# Mutating a minibinder against Rpo5

The target is DNA-directed RNA polymerase subunit Rpo5.

Target sequence: MKIDIQQHDLVPKHEVISESEKELLQQNSDFDINDLPKIKINDPVVKELAKSHNISAGDVLKITRNSKTAGEFISYRIIIEG

Starting binder: SRAAEIAYTKALRDWLVQEFKDDIQALKNFGFAMFIFPGPPPASVKAPIRAFKAVMKEDRRHFNQAIADLKQ

Predicted starting complex, target first:
Amino acid sequence: MKIDIQQHDLVPKHEVISESEKELLQQNSDFDINDLPKIKINDPVVKELAKSHNISAGDVLKITRNSKTAGEFISYRIIIEG
Amino acid sequence: SRAAEIAYTKALRDWLVQEFKDDIQALKNFGFAMFIFPGPPPASVKAPIRAFKAVMKEDRRHFNQAIADLKQ
Repeated sequence: MKIDIQQHDLVPKHEVISESEKELLQQNSDFDINDLPKIKINDPVVKELAKSHNISAGDVLKITRNSKTAGEFISYRIIIEG
Repeated sequence: SRAAEIAYTKALRDWLVQEFKDDIQALKNFGFAMFIFPGPPPASVKAPIRAFKAVMKEDRRHFNQAIADLKQ
């Protein structure tokens, strides 16, 4: 019996943040947001998001994880050409 | 096909593990500035790194079990 792993907490939510949210993140950071961990534009999750969003290098991806121990974690990636 | 499902599950496991590793590196490089946690930030990055590693190991175990179930 196959379990649908993608419907569980094993794959965190990925979303492209708005320009306003990107600006707020940059304002609240002591570092250049271009130093965020990178994700390539051809990554499978980015390609899936591109089906419904206009995505370019330089966009920021927000990753929301849920942990029963620690609650909600939010981390970020910057999209690069590859 | 079963072979395609196994290959997909392995690729997803490896992708997720690398994403956890990237978060751990970000904690080492930037501390808590790039993360949102419930409650106040911990005194150091050691406990969050341990928590990320623990979740990563548990998730990897779940993927490995799913792969084993597919193979019989």

Every structure and outcome here is computed rather than measured, with each mutation's effect inferred from the predicted interface.

## 1. E5P and F35Q

Binder E5, in helix 1, grazes target K2, while F35, in the binder's loop, rests on target S75. Mutating both is predicted to impair binding severely. The candidate cannot be placed reliably, so there are no new contacts to read. Proline may disturb the helix, or glutamine may be a poor substitute for the ring. The starting design remains the incumbent, the best so far.

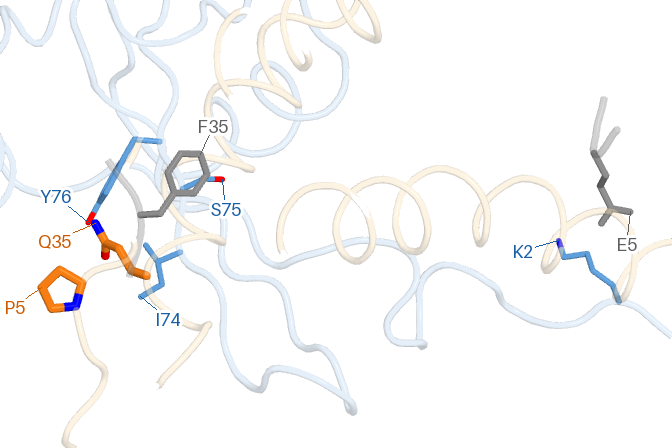
F35Q and E5P are laid onto the earlier pose, with old side chains gray, new ones orange, and target K2, I74, S75 and Y76 blue. Here and below, any dashes link polar atoms that lie close in one sampled model; the discussion ignores those that don't recur across predictions.

## 2. F52L and V55D

In binder helix 2, F52 lies against target F73 and V55 only brushes target S67. Computed binding goes up sharply, and this candidate becomes the incumbent. L52 still meets target F73, now joined by binder F35, and D55 hydrogen-bonds to target S67. Aspartate probably suits that polar loop better than valine, though the smaller leucine could also contribute.

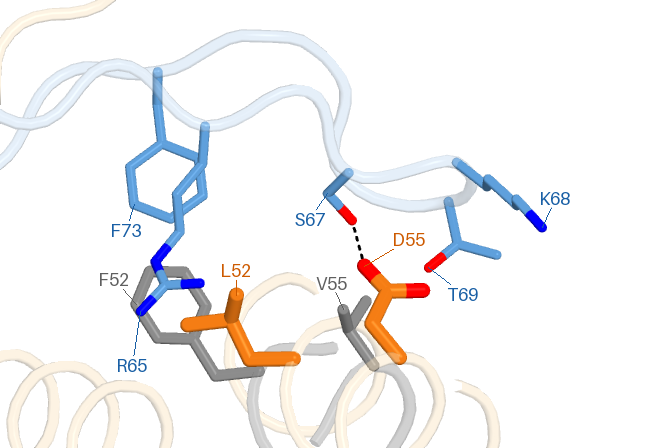
V55D and F52L are shown with target R65, S67, K68, T69 and F73.

## 3. H62Q and F63S

Further along helix 2, H62 lightly touches target L10, and F63 presses against target H8 and L10. The predicted effect is strongly negative, so the incumbent stays. No dependable pose emerges. A plausible cause is that serine is too small and polar to cover the target leucine, but H62Q may share the blame.

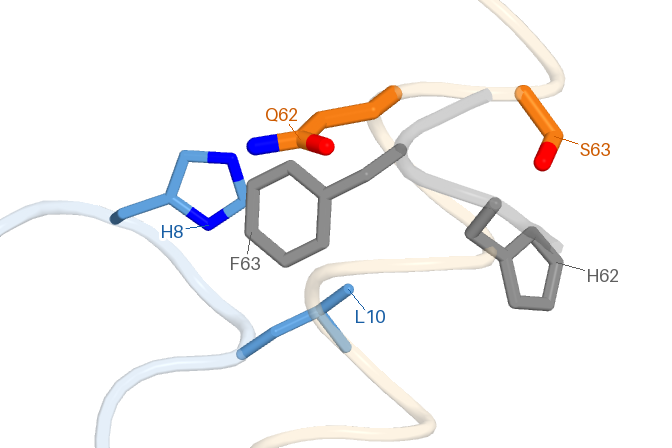
F63S and H62Q are overlaid on the earlier pose beside target H8 and L10.

## 4. D23K and D55E

D23, in helix 1, forms salt bridges with target R65 and R77 and a hydrogen bond with target S75. Binder D55 bonds to target S67. Computed binding falls steeply, and the pair is dropped. The pose is too uncertain to interpret, but lysine would be expected to repel the arginines, and the longer glutamate may overshoot the serine.

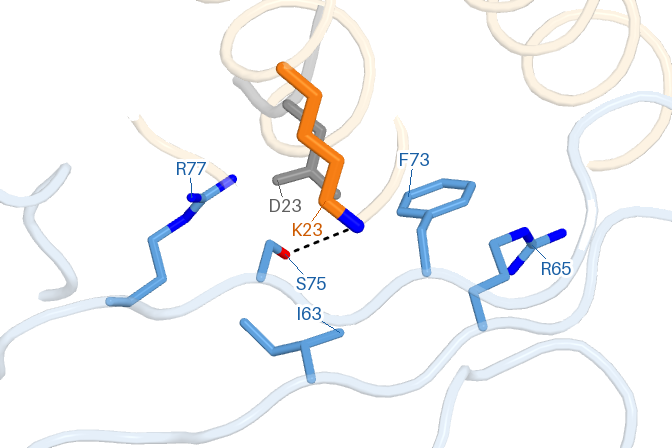
D23K is shown with target I63, R65, F73, S75 and R77.

## 5. L52I and F63Y

Binder L52 contacts target F73, and binder F63 covers target H8 and L10. These mutations are predicted to impair binding, and neither is kept. I52 retains its partner, whereas Y63 leaves target L10 and only skims H8 and V11. The added hydroxyl may fit this nonpolar patch poorly, although a cost from isoleucine cannot be excluded.

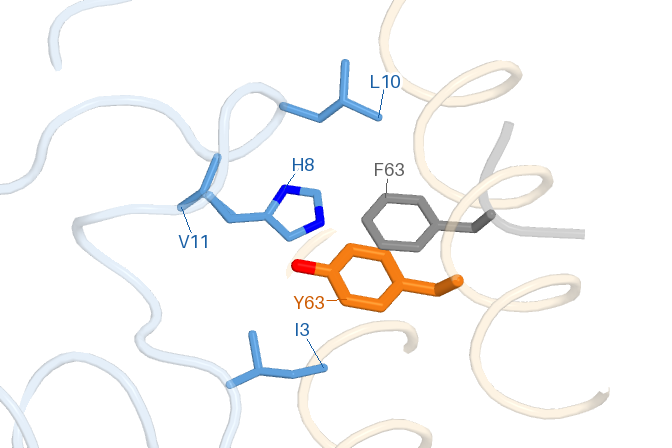
F63Y appears beside target I3, H8, L10 and V11.

## 6. W15S and A66I

W15, in helix 1, spreads across target I5, V11, H14, D43, P44 and V45, hydrogen-bonding to D43. A66, in helix 2, has no steady partner. The predicted effect is positive, and both mutations are carried forward.

S15 keeps the bond to target D43 and the contact with P44, while I66 just reaches target H8 and L10. Perhaps the hydrogen bond matters more here than tryptophan's bulk, or isoleucine compensates. A residue with many neighbours can still be replaceable.

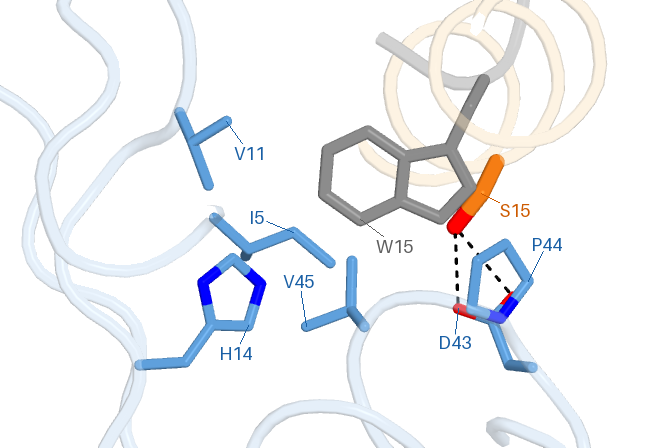
W15S is shown among target I5, V11, H14, D43, P44 and V45.

## 7. E5Q and D22P

In helix 1, E5 grazes target M1 and D22 sits against target P37. Computed binding goes down heavily, leaving the incumbent in place. Q5 bonds to the backbone of target M1 and P22 meets target P37 and R77, but binder H62 and F63 both lose target L10. Proline lacks the backbone NH that a helix needs, so it may distort helix 1 and shift the binder.

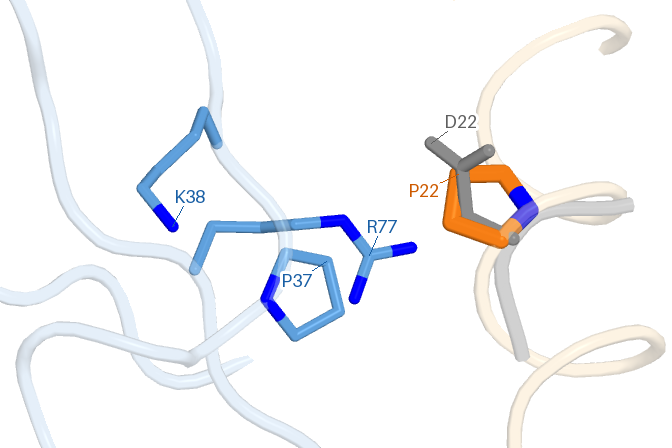
D22P is drawn with target P37, K38 and R77.

## 8. L16D and P48F

L16, in helix 1, leans on target V11, while P48, in helix 2, makes no lasting contact. The pair is predicted to improve binding greatly and gives the new incumbent.

D16 forms a salt bridge with target R65, which binder D23 gives up, and F48 settles on target A70 and F73. Charge pairing, added nonpolar contact and removal of a helical proline are all plausible benefits that this candidate cannot separate.

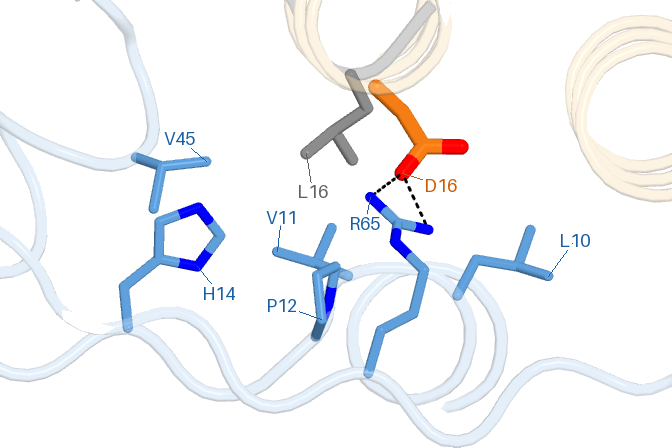
L16D is shown with target L10, V11, P12, H14, V45 and R65.

## 9. D22I and D59H

Binder D22 now only brushes target P37, K38 and R77, and D59, in helix 2, forms a salt bridge with target R65. The predicted effect is negative, so the incumbent stands. I22 contacts target P37 and R77, and H59 bonds to the backbone of target L10. Target R65 loses its bridges to binder positions 19 and 59, which likely outweighs those gains.

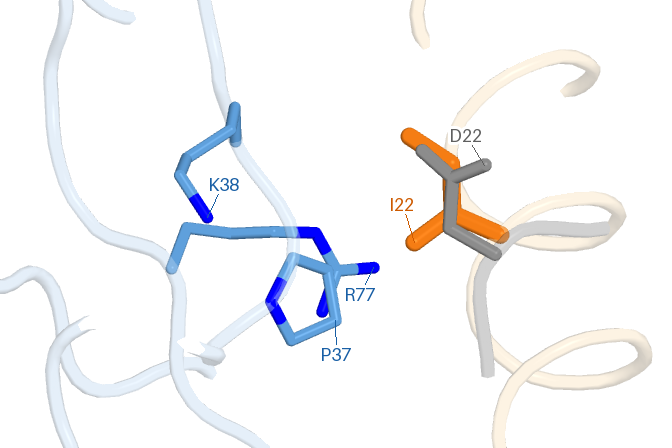
D22I appears beside target P37, K38 and R77.

## 10. Y8L and F30H

In helix 1, Y8 rests on target I3 and F30 on target D35. Computed binding is essentially unchanged, and the incumbent is retained. L8 barely reaches target Q7 and P44, and H30 only grazes target D35. Neither original ring seems to carry much of the interface.

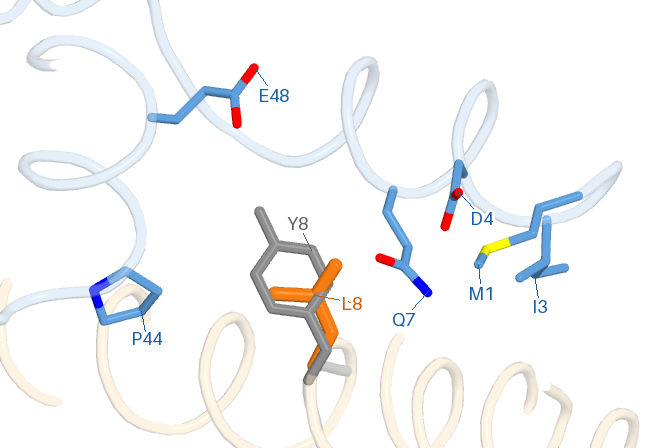
Y8L is shown with target M1, I3, D4, Q7, P44 and E48.

## 11. Q18E and P38L

Q18, in helix 1, has no steady partner, and the binder loop's P38 touches target E72. The predicted effect is neutral, and neither mutation is adopted. E18 stays unengaged. L38 contacts target E72 and I74 and makes a backbone-to-backbone hydrogen bond with E72. Packing lost between binder I36 and target I74, and between binder A51 and target T69 and A70, may cancel the gain.

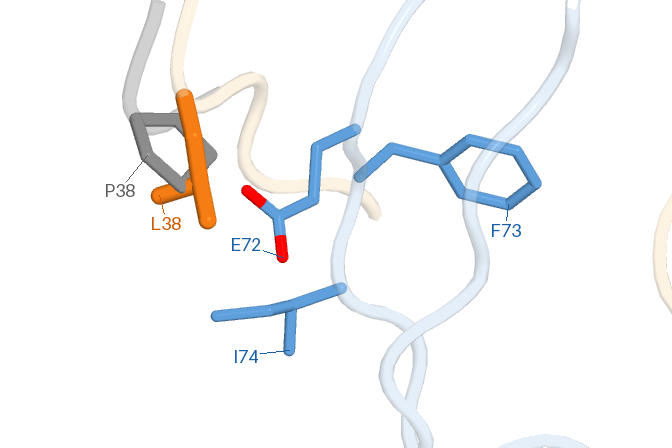
P38L is drawn with target E72, F73 and I74.

## 12. D23P and D59N

Binder D23 and D59 form salt bridges with target R77 and R65, respectively. Replacing them is predicted to impair binding, so both aspartates stay. P23 has no stable contact, and N59 bonds to the backbone of target L10 instead. Binder E19 picks up a bridge to target R77, apparently too little to offset the lost charges or any strain from proline.

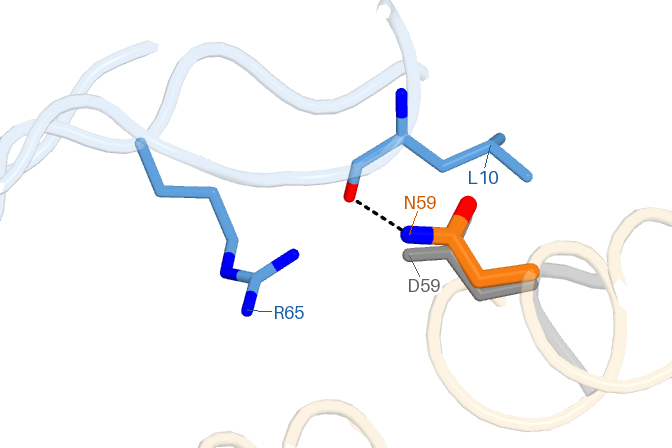
D59N is shown with target L10 and R65.

## 13. E19D and H62L

E19, in helix 1, bridges to target R65, touches target I63, and hydrogen-bonds to target H14 and, through a backbone contact, R77. Binder H62 lies on target L10. Computed binding holds about level, and the incumbent remains. D19 loses target H14 and I63 but bridges to both arginines, while L62 still covers target L10. Charge may matter more than length at position 19, and packing more than polarity at 62.

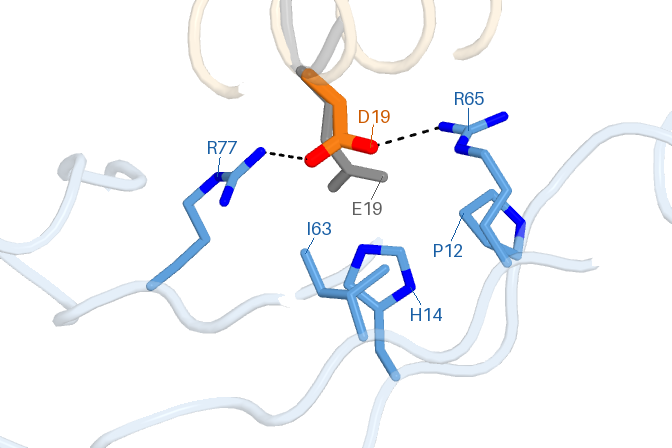
E19D appears among target P12, H14, I63, R65 and R77.

## 14. D23L and D59L

Leucines replace the binder aspartates paired with target R77 and R65. Computed binding goes down, and the candidate is set aside. L23 finds target F73 and L59 finds target L10, but both salt bridges disappear, as does the one from binder D16 to target R65. Since no proline is involved, this strengthens the inference that negative charge matters at one or both positions.

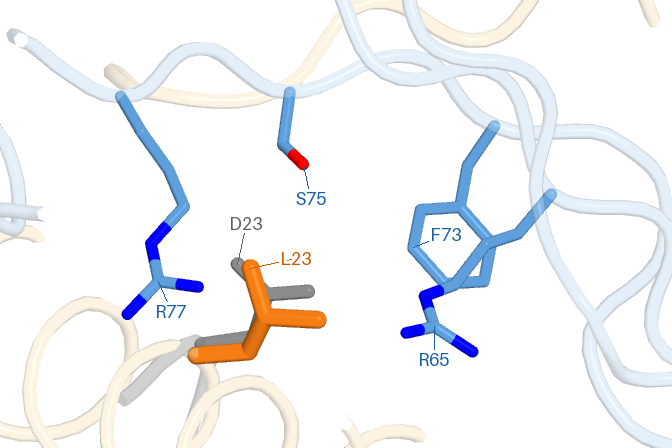
D23L is shown with target R65, F73, S75 and R77.

## 15. S15K and D22L

Binder S15 hydrogen-bonds to target D43 and touches P44, while binder D22 skims target P37, K38 and R77. The predicted effect is negative, and the incumbent is kept. K15 gains a salt bridge to target D43, and L22 meets target P37 and R77. However, binder T9 and E19 lose hydrogen bonds to target Q7 and H14, respectively, suggesting that the new contacts unsettle helix 1.

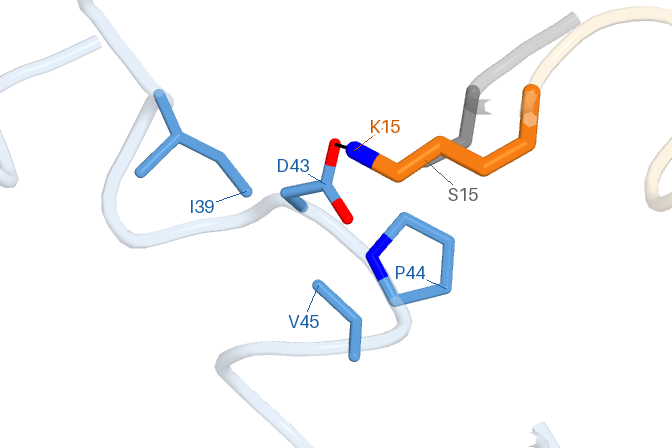
S15K is drawn with target I39, D43, P44 and V45.

## 16. F30G and P38L

Binder F30 lies against target D35, and binder P38 against target E72. Predicted binding scarcely moves, so the incumbent stays. G30 makes no steady contact, and L38 repeats the exchange of contacts seen in candidate 11. This supports the view that the ring at position 30 is dispensable.

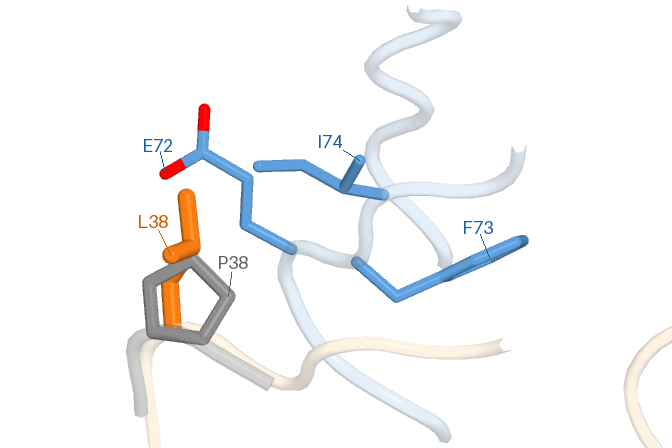
P38L is shown beside target E72, F73 and I74.

## The resulting design and what Rpo5 favors

The best design overall is candidate 8, which carries W15S, L16D, P48F, F52L, V55D and A66I. Its computed binding is far better than the starting binder's, and its interface is predicted with confidence.

Final sequence: SRAAEIAYTKALRDSDVQEFKDDIQALKNFGFAMFIFPGPPPASVKAFIRALKADMKEDRRHFNQIIADLKQ

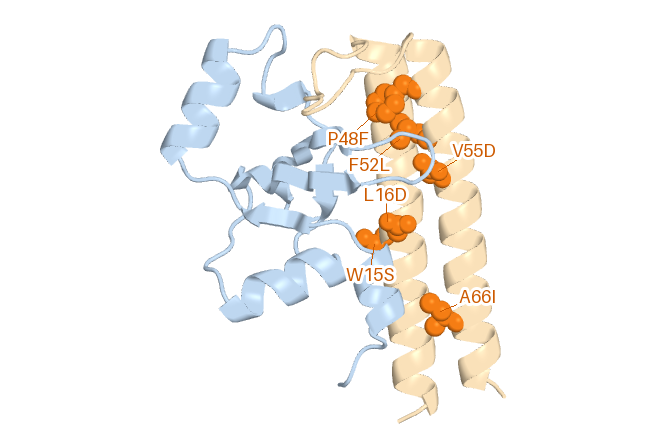
The whole final complex shows the target in pale blue, the binder in pale orange, and side chains that differ from the start as orange spheres.

Because mutations come in pairs, preferences at single positions are inferences. The predictions favor acidic binder residues around the target's arginines: D16, E19 and D59 facing R65, and D23 facing R77. Aspartate also appears acceptable at 19. Short hydrogen-bonding side chains seem to suit binder position 15, where serine meets target D43, and position 55, where aspartate engages target S67, T69 and the A70 backbone.

The favored nonpolar contacts put binder F35, F37, F48 and L52 around target F73, and binder F63 on target L10 alongside histidine or leucine at 62. Binder I36 adds a backbone hydrogen bond to the target strand at I74. Binder positions 8, 18, 30 and 38 tolerate the substitutions tried.

The predictions argue against removing or reversing the acidic charges, putting proline into helix 1, making binder F35 or F63 more polar, and accepting a new contact that costs established salt bridges or hydrogen bonds to the target without replacing them.